Fitting a nanobody to an acidic patch on a DUF7716 protein

Aspartate and glutamate side chains are comfortable in water, and a binder that covers them has to replace the interactions it takes away. That is the problem posed by this site on a DUF7716 domain-containing protein from Burkholderiaceae, where acids lie among aromatic and aliphatic residues on helices and loops.

The target sequence: MKLYRTIQELLGELDKLNWDAALFVDQSSWATKPRETEILYLEGDDELEDVVAGTHLPKIANDRGMRQLLDVETFRDVVNFERKRKSAASEADIIHALDCYREKDDFYDPHH

The starting nanobody: EVQLVESGGGLVQPGGSLRLSCAASGFTFSSYYMSWVRQAPGKGLEWIGRISLFDETAYNPSLESLVTISRDNSKNTLYLQMNSLRAEDTATYYCARRKKGGYGYSPLSRFDVWGQGTTVTVSS

A model of the two together, with the target as the first chain:
């Protein structure tokens, strides 16, 4: 488990993240002030598979009032794709790309 | 109805090549990560690789030189090209759709739709 204070801190470790991990945020905070939102990084069976009964939500995330932002594999791919499109991509550009991915696929994330 | 149907399996000689197909229906194919997974007789599931919704591929390092994954979004079809096949490549090959937001170490926890599989036998 690791708690990143900002997306900037998380992006600084992008290549070190485990591909099978996931990221969690307070959804209201992310929606209104994403640059100031803490991001919870969970990895491994102990953290990810210990879920609230009847859900896929890790108890660690639920205890903090957090819901899934993205899995790490998708997060990394979205960031890398945006940086290929726009070599000087800003933090705002990256946040926009992440939210476009989360919204534009026309389907529900069944657990956020 | 969401479906994945693999085809193209069969008997092939060592050193041969084979192209597997996976026909997808009932969902927006281009918006999902798609994976190939195999299971040799008496063995556990082995992840082969995946293709992202940006057409970026990643492979199991032990198989990277032998396989190529591609997709054709206009045909809703995922492909697995296998070359230089060996007896140890004998397995049932599955295509699998990754859950949105899917994570974890187990293929059963990461994928929400599986095909029935197609069997590849590498034998002289």
């Amino acid at each position: 488990m690791k708690l990143y204070r900002t997306i900037q801190e998380l992006l600084g470790e992008l290549d070190k993240l485990n591909w099978d991990a996931a990221l969690f945020v307070d959804q209201s905070s992310w929606a209104t002030k994403p640059r100031e939102t803490e991001i919870l990084y969970l990895e491994g069976d102990d953290e990810l598979e210990d879920v609230v009964a009847g859900t896929h939500l890790p108890k660690i995330a639920n205890d903090r009032g957090m819901r899934q932002l993205l899995d790490v594999e998708t997060f990394r791919d979205v960031v890398n794709f945006e940086r290929k499109r726009k070599s000087a991509a800003s933090e705002a550009d990256i946040i926009h790309a992440l939210d476009c991915y989360r919204e534009k696929d026309d389907f529900y994330d069944p657990h956020h | 109805e969401v479906q994945l149907v693999e085809s193209g399996g069969g008997l092939v000689q060592p050193g041969g090549s084979l192209r597997l197909s996976c026909a997808a229906s009932g969902f927006t194919f281009s918006s999902y990560y798609m994976s190939w997974v195999r299971q040799a007789p008496g063995k556990g599931l082995e992840w082969i690789g995946r293709i992202s919704l940006f057409d970026e591929t990643a492979y199991n390092p032990s198989l990277e030189s032998l396989v190529t994954i591609s997709r054709d979004n206009s045909k809703n079809t995922l492909y697995l090209q296998m070359n230089s096949l060996r007896a140890e490549d004998t397995a049932t090959y599955y295509c699998a759709r990754r859950k949105k937001g899917g994570y974890g170490y187990s293929p059963l926890s990461r994928f929400d739709v599986w095909g029935q599989g197609t069997t590849v036998t590498v034998s002289s």

All structures and binding outcomes here are computed predictions, and none has been measured. Residues are numbered sequentially along each chain, without an antibody scheme. Each design is built on, and compared with, the best so far, called the template.

Does changing leucine 53 to isoleucine, in the binder's CDR2 loop, affect binding? It seems to: predicted binding improves, and this becomes the template. Both side chains rest against target Tyr101, so the contacts alone don't explain the gain.

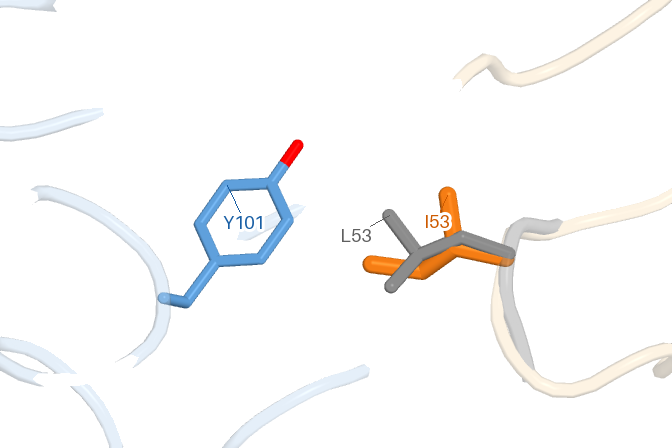
Leucine 53 to isoleucine beside target Tyr101, with the old side chain gray, the new one orange and target residues blue. Dashes in these pictures mark polar contacts in a single prediction; the text counts only contacts that most of the models share.

Is glycine 101 to aspartate, in CDR3, likely to gain or lose affinity? It is predicted to lose, so the template stands. The glycine backbone hydrogen-bonds to target Gln68, which aspartate only grazes. Binder Tyr103 picks up target Pro58, but the loop may have trouble accommodating a side chain at 101.

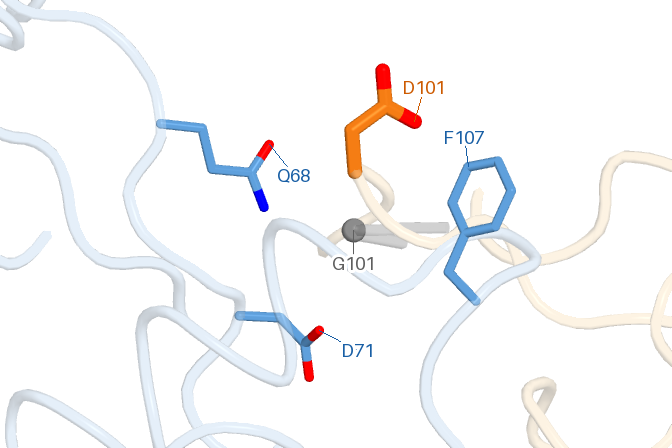
Glycine 101 to aspartate, with target Gln68, Asp71 and Phe107.

Is serine 52 to asparagine, in CDR2, a downgrade? No, it is a large predicted upgrade and joins the template. Serine hardly reaches Asp77 on a target helix, while the longer asparagine hydrogen-bonds to it. Giving that acid another partner probably accounts for the gain.

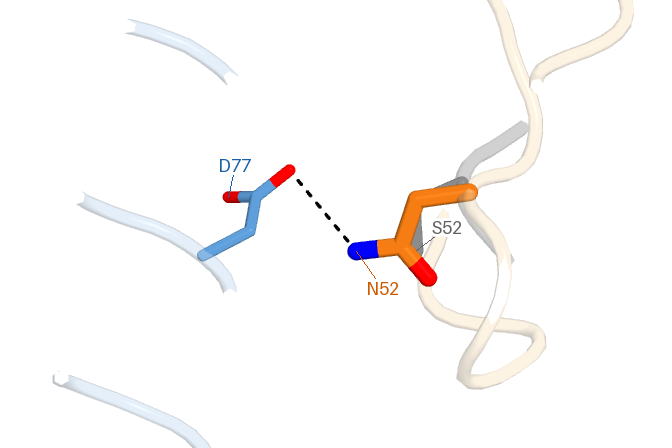
Serine 52 to asparagine, with target Asp77.

Would you keep asparagine 52 to lysine together with arginine 110 to tyrosine? Drop them; predicted binding suffers badly. In the template, Asn52 bonds to target Asp77 and CDR3's Arg110 lies against target Trp19. The variant cannot be placed reliably on the target, so its contacts are unknown and neither swap can be singled out.

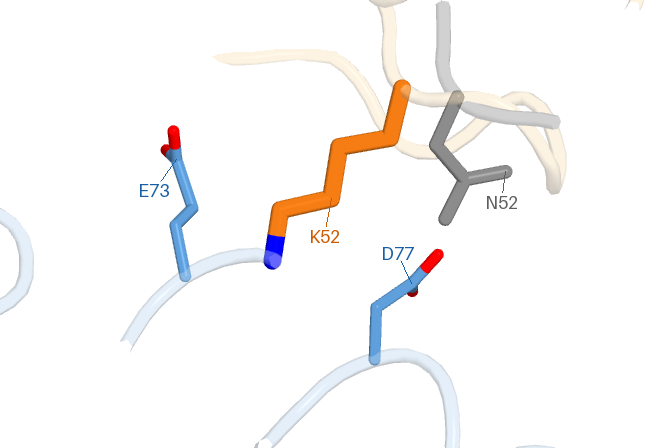
Asparagine 52 to lysine, with target Glu73 and Asp77.

Would glycine 102 to alanine loosen the binder's grip? No, the modelled grip stays about the same, and the template keeps glycine. Either residue at this CDR3 position only brushes target Asp71, leaving an extra methyl group little to do.

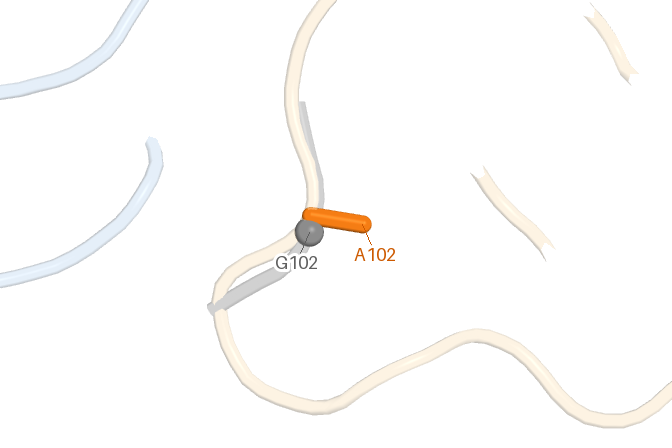
Glycine 102 to alanine, with no target residue near enough to draw.

Does arginine 98 to lysine, paired with tyrosine 105 to lysine, outperform the template? Yes, it is predicted to, and both CDR3 swaps carry forward. Lys98 retains the salt bridges to target Asp71 and Glu73 but gives up a hydrogen bond to Thr74. Position 105 trades packing on target Trp19 for packing and a salt bridge with Asp20. That new charge pair is a plausible cause, though the swaps are not separated.

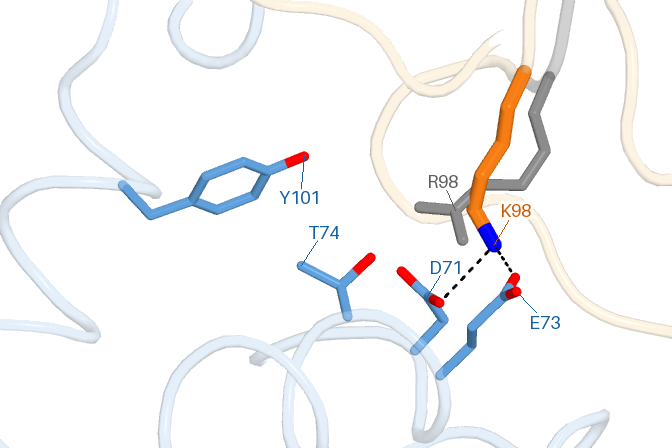
Arginine 98 to lysine, with target Asp71, Glu73, Thr74 and Tyr101.

Do tyrosine 33 to isoleucine and glycine 101 to serine together affect binding? They seem to: computed binding weakens sharply, and both are discarded. CDR1's Tyr33 lies across target Glu73 and Asp77 and hydrogen-bonds to the latter, whereas isoleucine, shorter and without a hydroxyl, merely skims Thr74 and Asp77. Ser101 keeps the backbone bond to target Gln68, but binder Lys100 loses target Phe107. Either swap could contribute.

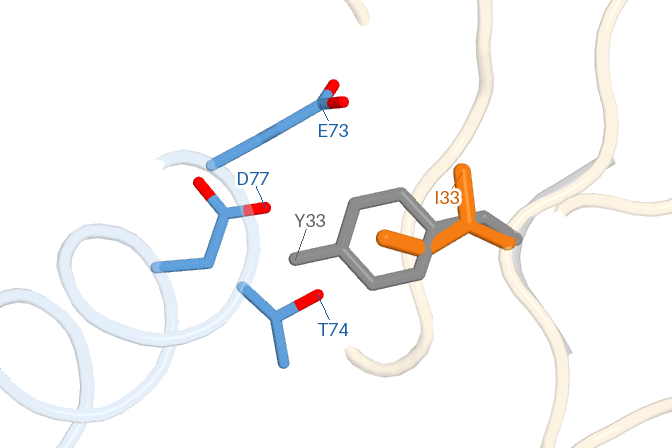
Tyrosine 33 to isoleucine, with target Glu73, Thr74 and Asp77.

Should affinity rise or fall with lysine 98 to arginine and lysine 105 to phenylalanine? It is expected to fall, so both lysines stay. Arg98 recovers its bond to target Thr74, and binder Arg110 gains a salt bridge to target Glu73. Phe105 still touches target Asp20 but cannot pair with its charge, a loss that may outweigh those gains.

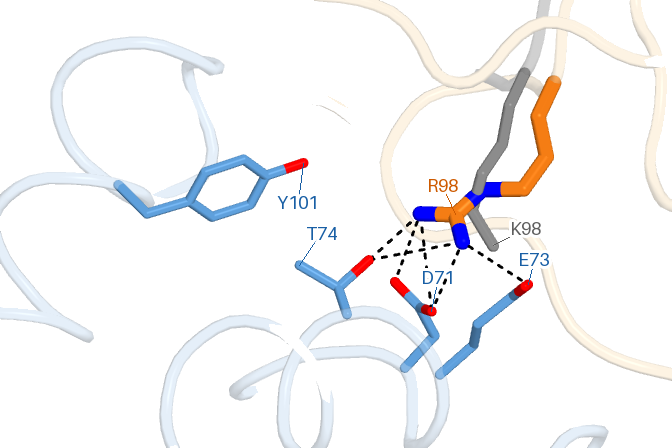
Lysine 98 to arginine, with target Asp71, Glu73, Thr74 and Tyr101.

Is lysine 99 to alanine a step down? No, it is predicted to be a lateral move, and the template is unchanged. Neither residue makes lasting contact with the target, which suggests that a positive charge in CDR3 adds little without a partner.

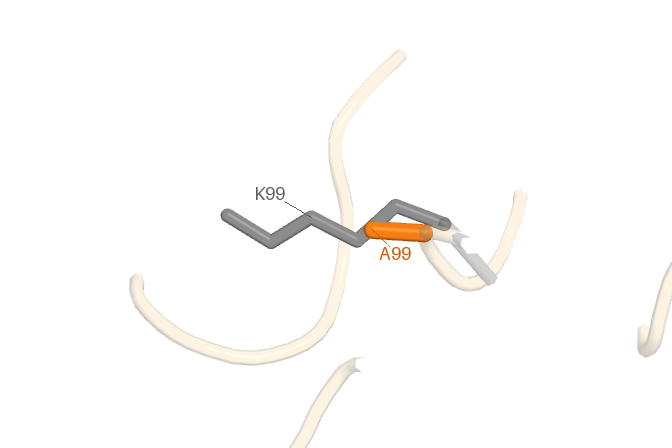
Lysine 99 to alanine, with no target residue near enough to draw.

Are tyrosine 32 to arginine and phenylalanine 54 to leucine worth keeping? Drop them; modelled binding suffers. Position 32, in CDR1, has no stable contact before or after. CDR2's Phe54 spreads across target Asp77, Val78 and Phe81, while the smaller leucine reaches only Phe81, making lost packing the likelier cause.

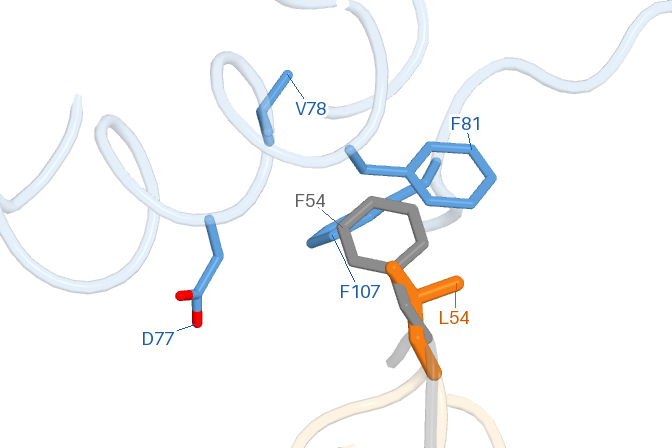
Phenylalanine 54 to leucine, with target Asp77, Val78, Phe81 and Phe107.

Would the binder lose grip with glycine 102 to glutamate and lysine 105 to aspartate? Yes, its predicted grip loosens greatly, and the template stands. Glu102 only grazes target His56 and Asp71, while Asp105 replaces the salt bridge to target Asp20 with a like charge close by. Binder Tyr33 and Lys100 also lose their packing on target Asp77 and Phe107, respectively. Repulsion probably contributes, though each acid's share is unknown.

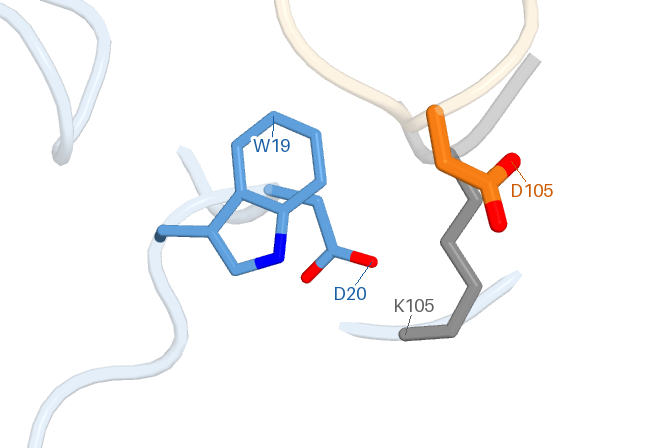
Lysine 105 to aspartate, with target Trp19 and Asp20.

Does isoleucine 53 to methionine beat the template? No, they are predicted to perform alike, and isoleucine stays. Methionine, also hydrophobic, leans on the same target Tyr101. Isoleucine's branching therefore seems inessential, and why leucine does less well remains unexplained.

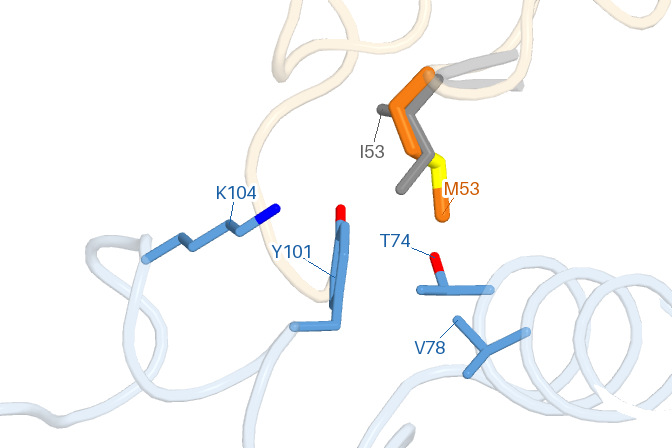
Isoleucine 53 to methionine, with target Thr74, Val78, Tyr101 and Lys104.

Does serine 31 to arginine, in CDR1, affect binding? It doesn't appear to in the prediction, so serine remains. A glancing contact with target Asp106 becomes a glancing contact with Asp105, and the added charge forms no salt bridge.

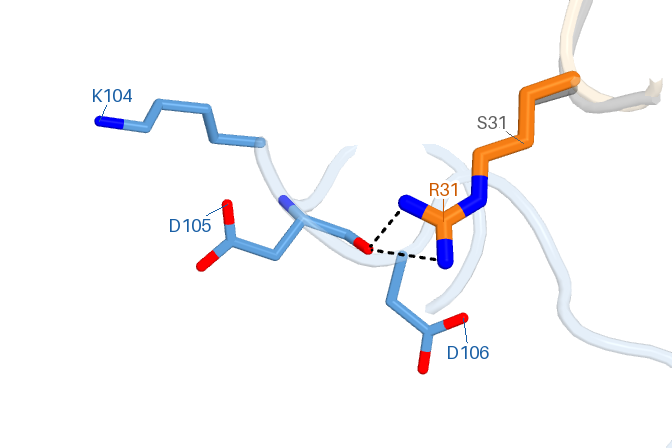
Serine 31 to arginine, with target Lys104, Asp105 and Asp106.

Is tyrosine 32 to arginine, on its own, likely to gain or lose affinity? Likely neither; computed affinity holds, as does the template. Arginine packs against target Asp106 and forms a salt bridge where tyrosine has no stable contact, perhaps only repaying the cost of shedding water. This points to leucine 54 as the trouble in the earlier pair.

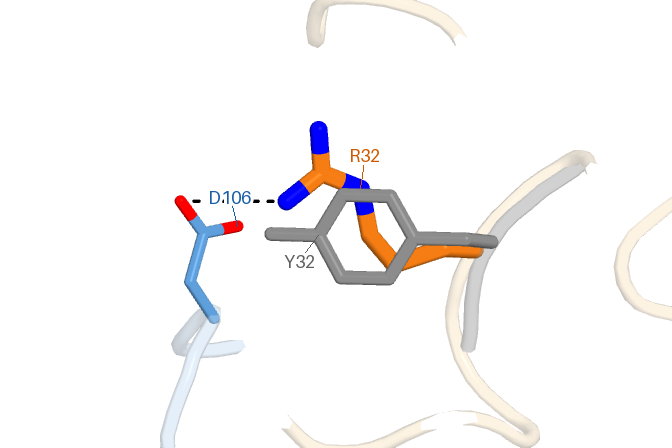
Tyrosine 32 to arginine, with target Asp106.

Should arginine 50 to lysine with glycine 101 to alanine count as a downgrade? Yes, a large predicted one, and neither is kept. Lys50, in CDR2, preserves the salt bridges to target Glu73 and Asp77, and Ala101 the backbone bond to target Gln68. The losses are elsewhere: binder Lys98 gives up its bridge to target Glu73, and binder Lys100 its packing on target Phe107. A side chain at 101 may disturb CDR3, but Lys50 could also be responsible.

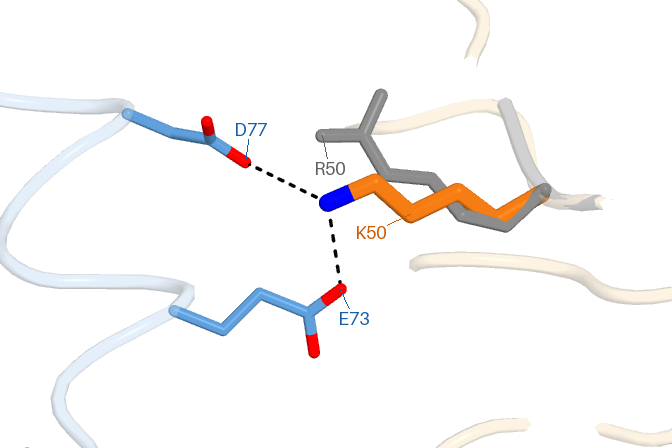
Arginine 50 to lysine, with target Glu73 and Asp77.

Would you keep or drop serine 31 to aspartate with lysine 100 to glutamine? Either way; predicted binding hardly shifts, and the template stays. Asp31 gains a salt bridge to target Lys104. Gln100 preserves lysine's hydrogen bond to target Tyr101 and packing on Phe107, and adds both kinds of contact with target Asp105. The extra contacts bring no evident benefit.

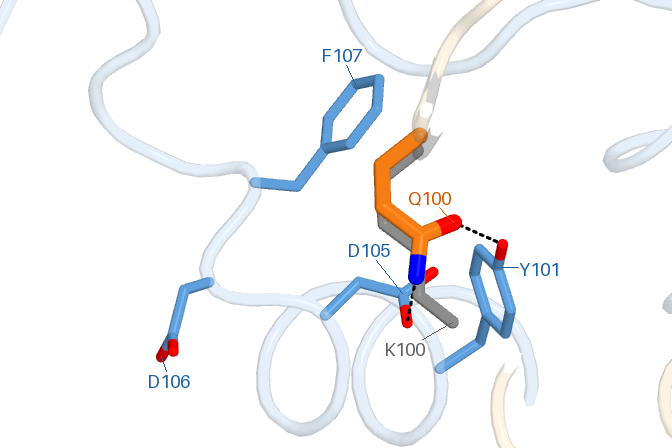
Lysine 100 to glutamine, with target Tyr101, Asp105, Asp106 and Phe107.

Would glycine 104 to isoleucine with arginine 110 to methionine cost the binder its grip? Yes, the modelled grip loosens greatly, and both are dropped. Met110 touches target Trp19 as arginine does. Ile104 also meets Trp19, but glycine's backbone bond to target Asp20 is gone. Binder Lys105 picks up target Glu49, while binder Lys100, Gly101 and Tyr103 lose their contacts with target Phe107, Gln68 and Ala22, respectively. Together, the swaps appear to rearrange CDR3.

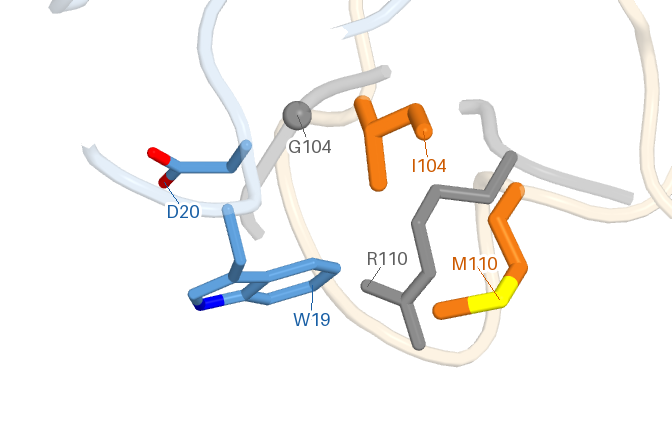
Glycine 104 to isoleucine and arginine 110 to methionine, with target Trp19 and Asp20.

The best design carries serine 52 to asparagine, leucine 53 to isoleucine, arginine 98 to lysine and tyrosine 105 to lysine. It has a confidently modelled interface and is predicted to bind far better than the start.

Its sequence: EVQLVESGGGLVQPGGSLRLSCAASGFTFSSYYMSWVRQAPGKGLEWIGRINIFDETAYNPSLESLVTISRDNSKNTLYLQMNSLRAEDTATYYCARKKKGGYGKSPLSRFDVWGQGTTVTVSS

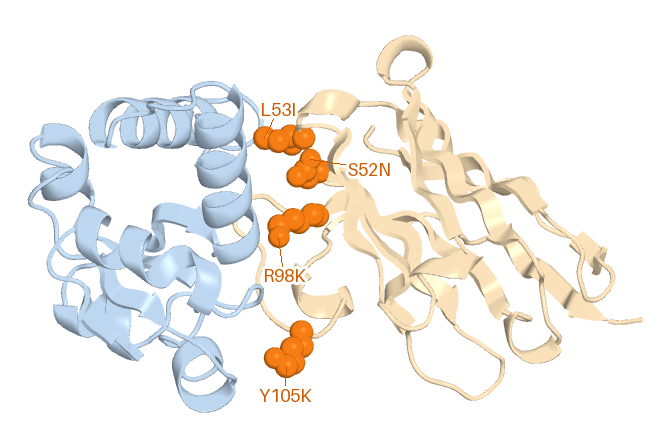
The final complex, with the target pale blue, the binder pale orange and the changed side chains as orange spheres.

The predictions favor a binder that gives the target's acids well-placed partners. Binder Tyr33, Arg50 and Asn52 converge on target Asp77, binder Arg50 and Lys98 share target Glu73, and the lysines at 98 and 105 pair with target Asp71 and Asp20, respectively. For packing, they favor isoleucine or methionine at 53 against target Tyr101 and phenylalanine at 54 against target Val78 and Phe81. Binder Tyr103, never varied, covers target Ala22, Leu48 and Gln68.

They also favor keeping the binder's glycines at 101 and 104 and avoiding an acid at 105, although the evidence for 104 and 105, as for 33, 50, 98 and 110, comes from paired swaps. Adding charge at 31 or 32, or removing it at 99, makes little predicted difference, so where a charge sits appears to matter more than the total.